# Tuning an antibody Fv against a bacterial DUF7716 domain-containing protein

Target sequence: MRDVIINSSSLNDDLVIYAKRVNGQFLPTSEAVLFALSDDEEAMKPDEFASRNCPGFSYCIEMFLLNELLEDLEARGENTTTDEVVERVIYYLENDAYLE

Starting heavy chain (HC) and light chain (LC), each numbered sequentially: VH: EVQLVESGGDLVKPGGSLKLSCAASGFTFSSYKMSWVRQTPDKRLEWVATIRRNGNETYYPDTVKGRFTISRDNAKNTLYLQMSSLKSEDTAMYYCTRDLTHNGFLTIGMDYWGQGTSVTVSS VL: NIMMTQSPSSLAVSAGEKVTMNCKSSQSLVNPKLGLNLLAWYQQKPGQSPKLLIYWASKRYSGVPDRFTGSGSGTDFTLTISSVQTEDLAVYYCHQFLRPRRQTFGGGTKLEIK

Modelled complex:
Amino acid sequence: MRDVIINSSSLNDDLVIYAKRVNGQFLPTSEAVLFALSDDEEAMKPDEFASRNCPGFSYCIEMFLLNELLEDLEARGENTTTDEVVERVIYYLENDAYLE
Amino acid sequence: EVQLVESGGDLVKPGGSLKLSCAASGFTFSSYKMSWVRQTPDKRLEWVATIRRNGNETYYPDTVKGRFTISRDNAKNTLYLQMSSLKSEDTAMYYCTRDLTHNGFLTIGMDYWGQGTSVTVSS
Amino acid sequence: NIMMTQSPSSLAVSAGEKVTMNCKSSQSLVNPKLGLNLLAWYQQKPGQSPKLLIYWASKRYSGVPDRFTGSGSGTDFTLTISSVQTEDLAVYYCHQFLRPRRQTFGGGTKLEIK
Repeated sequence: MRDVIINSSSLNDDLVIYAKRVNGQFLPTSEAVLFALSDDEEAMKPDEFASRNCPGFSYCIEMFLLNELLEDLEARGENTTTDEVVERVIYYLENDAYLE
Repeated sequence: EVQLVESGGDLVKPGGSLKLSCAASGFTFSSYKMSWVRQTPDKRLEWVATIRRNGNETYYPDTVKGRFTISRDNAKNTLYLQMSSLKSEDTAMYYCTRDLTHNGFLTIGMDYWGQGTSVTVSS
Repeated sequence: NIMMTQSPSSLAVSAGEKVTMNCKSSQSLVNPKLGLNLLAWYQQKPGQSPKLLIYWASKRYSGVPDRFTGSGSGTDFTLTISSVQTEDLAVYYCHQFLRPRRQTFGGGTKLEIK
């Protein structure tokens, strides 16, 4: 997860991120896999896609939404270190909390 | 008041090149993602390019990828579309849009459109 | 790409009548993270550029009259005008933006006033 968050701007924004939950939560250390989905795969429910293509992984977020979140955090100037940015992203992914 | 004013539309031959401009005013241009949408003679709308706030990423459909380049100058509040290898199917009215389809947490749509500039590609 | 199909392609009604037009997508427009339908409706009056009318399938944009109602979810969407006014003469477009690189518009529905 951490490496995906840090490098997201250099990755294809059409990718979809699936990650392992650790004790029911995404963590910076969670294993992540990235997929370029076909049109048929995009039409699948995330749980169905995961059970077929990456068992034990859960849908996390699309790369383009991650990039939009990171741009918003940068524009606010509220998070100044890489670790703070990663923690804020993980908080959003777990809580569906919008940034204030 | 928000204003988007396109210019640079012309009659060109197939294989030609053209650069469109869009002058923006009435809002903080550097805070917004911008797009070009074209309307073909049959009145269909086609998205053709998007550029992020700081210009670091651009998006194109396959129909124009490699032929069109969107760019922006945030100091001049101006959006550009460089078109090359033009084809008859590129004939359209080209609109500059303020794009809120994915602008931070906003997922609204294209909330302001210019009046358009006309491009005709004719042999 | 996500196919967007609008129907009817055109219709003509008298002022004061109710109209309904449809937009169908080839796949669900619900973003799994946001839980929102990423579908907008635009109005284009003769000689004008498009204007944003509805977003999230059902939310009116600022300044849009109450007679415009968006509804539907997933793959099937409807724009309803409860009492058509003469100024509603326009082409209406649906627009999906589920992914940044795969945005598509419907073919439009032309509304004429008899």

All structures and effects on binding described here are a prediction model's estimates, presumably sensible but never measured.

## CDR-H2 and target Glu71

The first trial, HC R52L, replaced an arginine that formed a salt bridge with target Glu71. The substitution was predicted to impair binding, and the starting design was kept. The variant could not be placed reliably on the target, so its contacts were unknown. Leucine carries no charge, making loss of the ion pair a plausible cause.

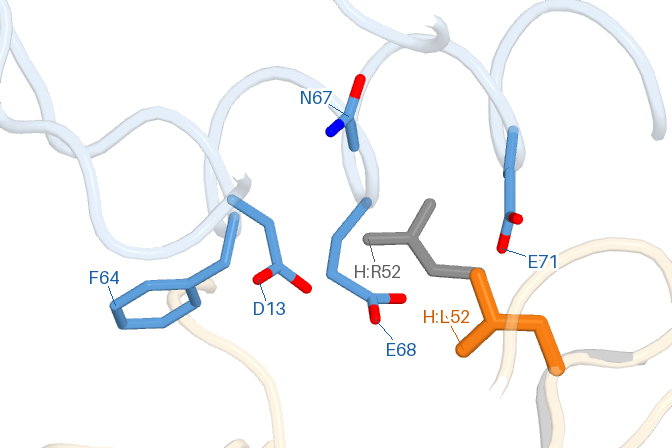
HC R52L overlaid on the starting pose, with the old side chain gray, the new one orange, and target residues including Asp13 and Glu71 blue. Throughout, dashed lines are the polar contacts of just the one model drawn; the text follows the consensus of the predictions, so the two can differ.

## The light-chain loops

LC N31S+L98V altered Asn31 in CDR-L1, which hydrogen-bonded to target Glu62, and Leu98 in CDR-L3, which grazed target Phe64. Predicted binding was essentially unchanged, and the pair was not adopted. LC Ser31 gave up the hydrogen bond and brushed target Leu65, LC Val98 still grazed Phe64, and LC Arg99 settled against target Glu42. Either the original contacts mattered little or the changes offset each other.

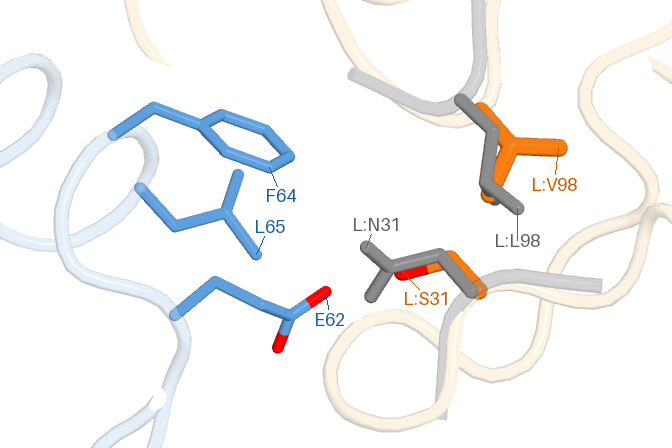
LC N31S+L98V beside target Glu62, Phe64 and Leu65.

In LC K33R+R102K, both positions stayed positively charged. Lys33 in CDR-L1 had rested against target Tyr59, Ile61 and Leu93 and paired with Asp96, while Arg102 in CDR-L3 had bridged to target Asp39 and Glu42. The variant was expected to be a stronger binder and became the best design so far.

Those contacts all survived. LC Arg33 also reached target Leu65, hydrogen-bonded to the backbone of target Cys60 and Leu93, and used its own backbone to bond to target Tyr59. Arginine's broad, hydrogen-donating guanidinium group probably suited this site, although neither substitution was tested alone.

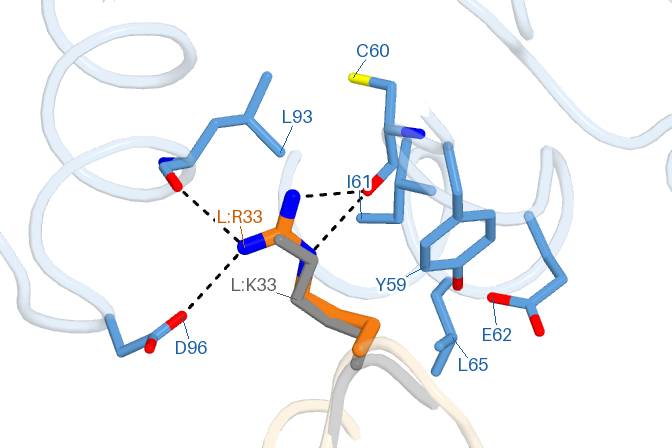
LC K33R among target Tyr59, Cys60, Ile61, Leu65, Leu93 and Asp96.

Next, LC P100F replaced a CDR-L3 proline lying against target Phe64. This design was predicted to bind worse and was set aside. The phenylalanine still met Phe64, and HC Arg52 gained a salt bridge with target Asp13, so the contacts did not explain the decline. Proline's rigidity may have helped shape the loop.

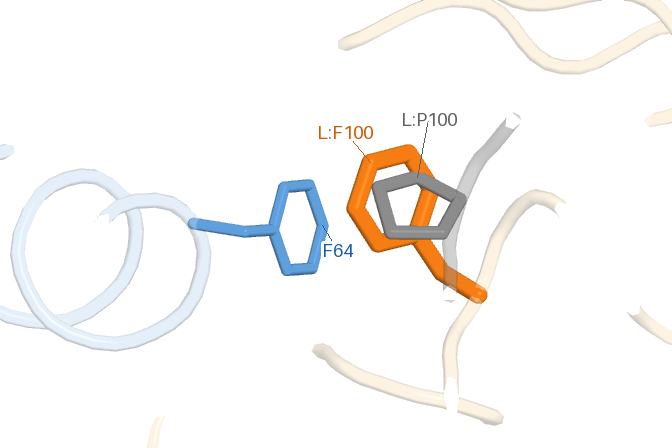
LC P100F next to target Phe64.

## Around target Asp13 and Phe64

HC E57A removed a CDR-H2 glutamate that sat near target Asp13, another negative charge. It was predicted to improve binding and was carried forward.

Ala57 made only glancing contact with the aspartate, which now formed a salt bridge with HC Arg52. Target Glu68 gained packing and a salt bridge from HC Lys33 while losing its links to HC Arg52 and the HC Gly104 backbone, and HC His102 came away from target Phe64. Relief of charge repulsion was the likely benefit, perhaps helped by this exchange of partners.

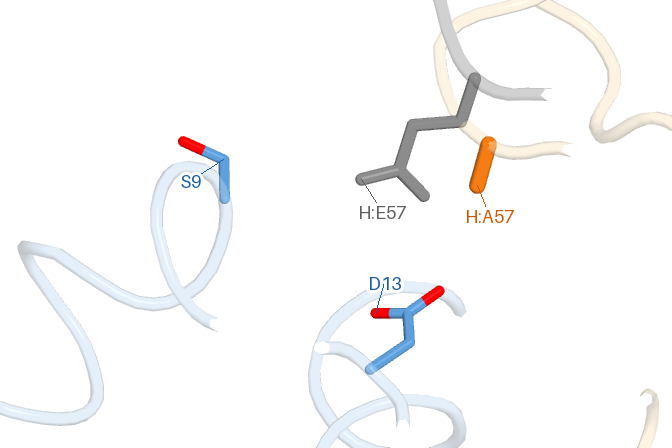
HC E57A with target Ser9 and Asp13.

A trial spanning both chains, HC H102V + LC P100W, changed a CDR-H3 histidine that skimmed target Tyr98, Leu99 and Glu100, along with the proline beside target Phe64. A weaker binder was expected, so neither substitution was kept. HC Val102 found no lasting partner, while LC Trp100 still leaned on Phe64. The result echoed the earlier aromatic replacement of this proline, but the valine could have contributed too.

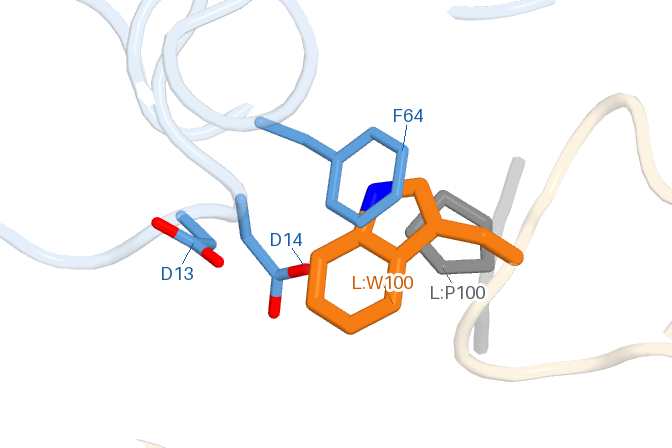
LC P100W with target Asp13, Asp14 and Phe64.

## Heavy-chain loops along target Glu68 and Glu71

HC R52Y+L106E replaced Arg52, by now salt-bridged to target Asp13 and Glu71, and Leu106 in CDR-H3, which nestled against target Tyr98 and Leu99. The pair was predicted to impair binding severely and was dropped. The modelled complex was too uncertain to assign contacts, as it had been when HC Arg52 became leucine. Removing a positive charge from acidic partners and putting a carboxylate beside hydrophobic side chains could each have been costly.

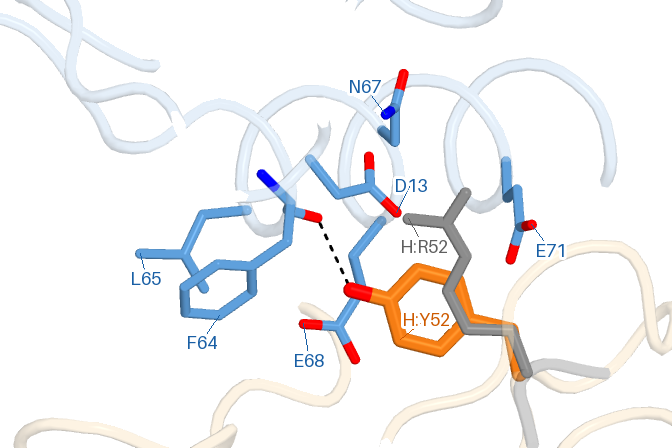
HC R52Y near target Asp13, Asn67, Glu68 and Glu71.

The CDR-H2 asparagine changed by HC N54D had no persistent contact with the target. The variant was predicted to bind worse than the best design so far, which stood. HC Asp54 brought a negative charge close to target Glu71. Nearby, target Glu68 regained its bridge to HC Arg52 but lost packing from HC Lys33 and Phe105. Because aspartate and asparagine are almost the same size, repulsion was the likeliest explanation.

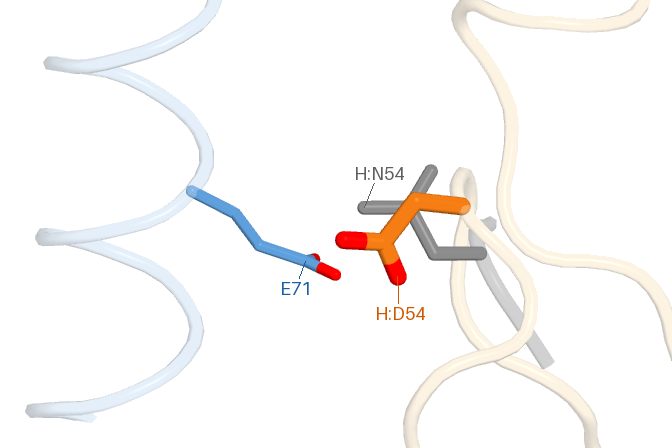
HC N54D and target Glu71.

HC K33G+L106V shortened Lys33 in CDR-H1, which lay along target Glu68 and paired with its charge, and Leu106, the neighbor of target Tyr98 and Leu99. This combination was expected to be a weaker binder and was discarded. Neither new residue stayed in touch with the target. HC Arg52 and Arg53 bridged to Glu68 instead, and HC His102 returned to target Phe64, apparently without making up for the losses. The cost could not be assigned to either substitution alone.

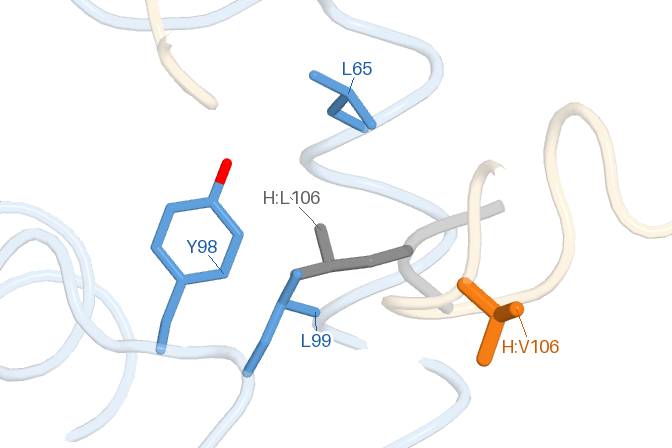
HC L106V with target Leu65, Tyr98 and Leu99.

## CDR-H3 and neighboring loops

HC L100D + LC L38I changed leucines in CDR-H3 and CDR-L1, neither of which consistently touched the target. Together they were predicted to improve binding, and both entered the best design so far. The new residues also lacked stable target contacts, but the backbone of HC Asn103 gained a hydrogen bond to target Arg76. An indirect effect on loop shape was possible, though the contacts did not reveal how it arose or which substitution mattered.

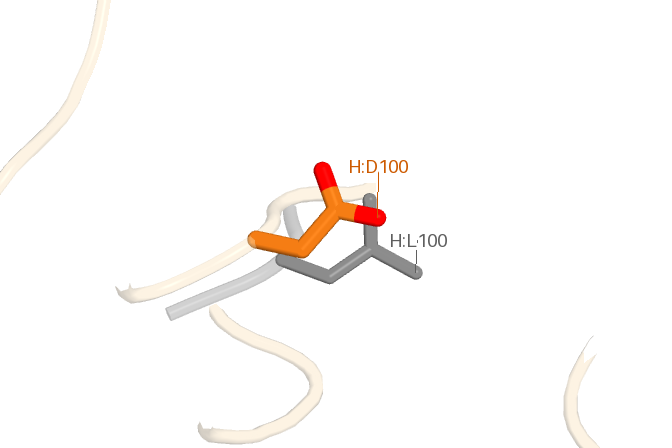
HC L100D, with no target residue near enough to be drawn.

Two aromatic residues were exchanged in HC Y59N+F105L. HC Tyr59 in CDR-H2 had pressed against and hydrogen-bonded to target Asp13, and HC Phe105 in CDR-H3 had sat among target Glu68, Leu69, Asp72 and Tyr98. The design was predicted to bind far worse and went no further.

HC Asn59 only brushed target Asp13 and Asp14, while HC Leu105 kept the ring's partners except Glu68. HC Leu106 gained contact with target Leu99, but HC Asn103 lost its bonds to target Arg76 and Tyr98. The smaller side chains probably fitted less fully, with the share of each unresolved.

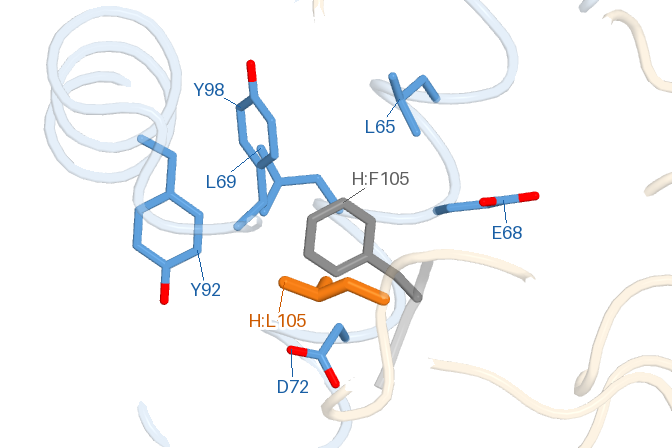
HC F105L among target Glu68, Leu69, Asp72 and Tyr98.

HC F105P changed the same phenylalanine alone, starting from the same contacts. It was expected to give a much weaker binder, so the ring stayed. Proline touched target Leu65, Glu68, Leu69 and Tyr92 but no longer reached Asp72 or Tyr98. HC Asn103 again lost its bonds to target Arg76 and Tyr98, and HC Asn56 lost its bond to target Glu71. Both replacements at this position suggested that the ring filled its site while also positioning the surrounding loop.

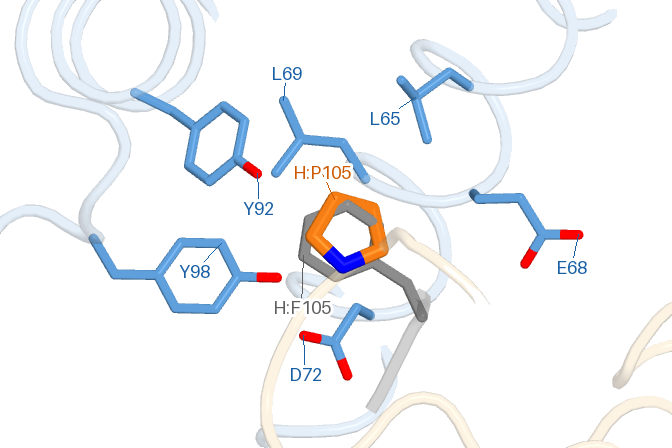
HC F105P with target Leu65, Glu68, Leu69, Asp72, Tyr92 and Tyr98.

## The light chain around target Tyr59 and Glu42

LC R33I+R99Y replaced Arg33, whose network included target Tyr59, Cys60, Leu93, Asp96 and Tyr98, and Arg99 in CDR-L3, which paired with target Glu42. These substitutions were predicted to impair binding greatly and were not retained. LC Ile33 kept only a backbone hydrogen bond to target Tyr98. LC Tyr99 rested against Glu42, whose charge gained a partner in LC Arg101. Dismantling the Arg33 network seemed a likely cause, although this trial did not isolate it.

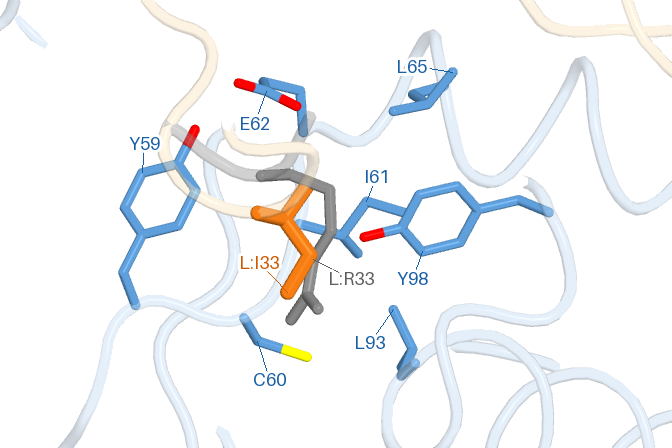
LC R33I near target Tyr59, Cys60, Leu93 and Tyr98.

LC P32A replaced a CDR-L1 proline tucked against target Pro46 and Tyr59. The variant was predicted to bind about equally well, and proline was kept. Alanine made the same contacts, suggesting that a small nonpolar side chain sufficed here.

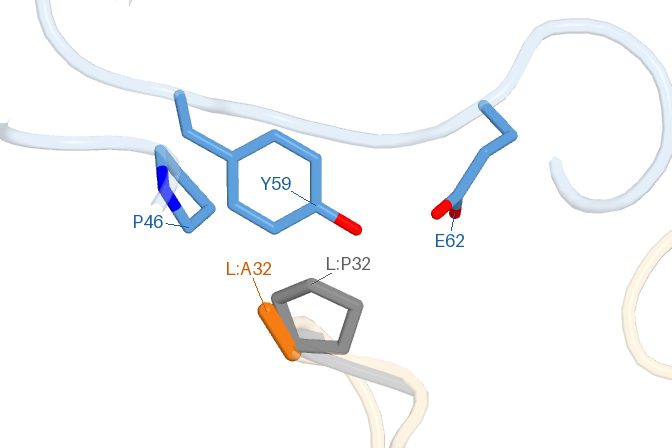
LC P32A beside target Pro46, Tyr59 and Glu62.

## CDR-H3 and the target's C-terminus

HC N103W+T107Y introduced aromatic side chains into CDR-H3. Asn103 had hydrogen-bonded to the backbone of target Tyr98 and Glu100 and, through its own backbone, to target Arg76, while Thr107 had grazed target Glu68. The result was expected to be a far weaker binder and was rejected.

HC Trp103 retained only the Arg76 bond, and HC Tyr107 made no lasting contact. HC Asn56 also lost its bond to target Glu71, though LC Arg33 gained packing against target Leu65. Lost hydrogen bonds, poorly accommodated bulk or both may have been responsible.

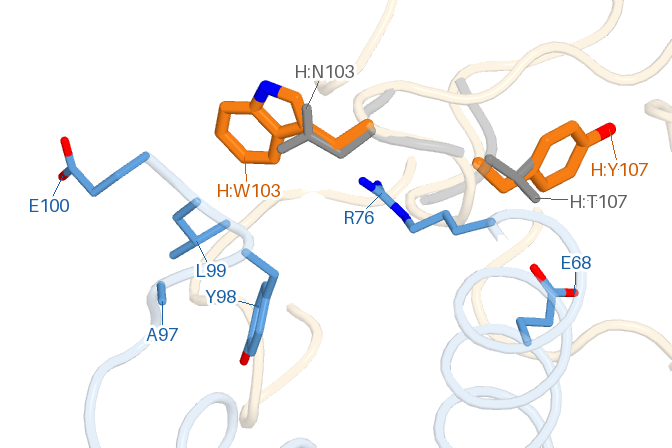
HC N103W+T107Y with target Glu68, Arg76, Tyr98 and Glu100.

## The whole interface

The best design overall combined HC E57A+L100D with LC K33R+L38I+R102K. It was predicted to bind far better than the start, with moderate confidence in the modelled interface.

Final sequence: VH: EVQLVESGGDLVKPGGSLKLSCAASGFTFSSYKMSWVRQTPDKRLEWVATIRRNGNATYYPDTVKGRFTISRDNAKNTLYLQMSSLKSEDTAMYYCTRDDTHNGFLTIGMDYWGQGTSVTVSS VL: NIMMTQSPSSLAVSAGEKVTMNCKSSQSLVNPRLGLNILAWYQQKPGQSPKLLIYWASKRYSGVPDRFTGSGSGTDFTLTISSVQTEDLAVYYCHQFLRPRKQTFGGGTKLEIK

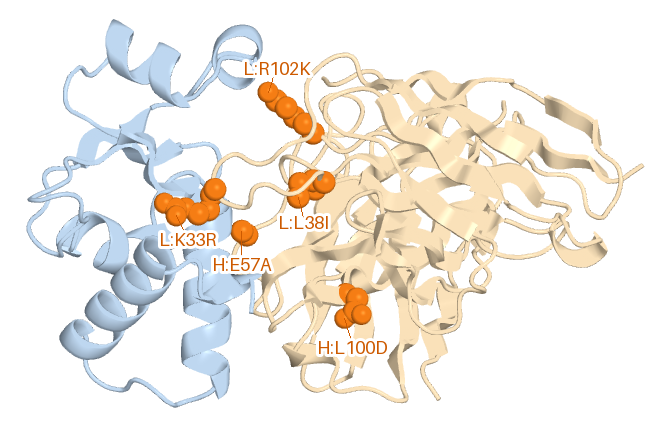
The final complex, with the target pale blue, the binder pale orange and side chains that differ from the start as orange spheres.

Against this acidic surface, the predictions favored positively charged side chains: HC Arg52 between target Asp13 and Glu71, HC Lys33 at target Glu68, and LC Arg99, Arg101 and Lys102 facing target Asp14, Asp39 and Glu42. Arginine appeared especially suitable at LC position 33, where it combined a salt bridge with packing and hydrogen bonds to the target's backbone.

They also favored an aromatic ring at HC Phe105 and proline at LC position 100. Hydrophobic HC Leu106, hydrogen-bonding HC Tyr59 and Asn103, and the supporting pair HC Asp100 and LC Ile38 looked worth keeping, although that evidence, like much of the case for the basic residues, came from paired substitutions or contacts alone. LC positions 31, 32 and 98 tolerated the smaller residues tried.

The predictions argued against acidic side chains at HC positions 54 and 57, close to the target's carboxylates. They also disfavored removing the charges that formed salt bridges, giving up the ring at HC position 105, and placing large aromatics at LC position 100 or at HC positions 103 and 107 together.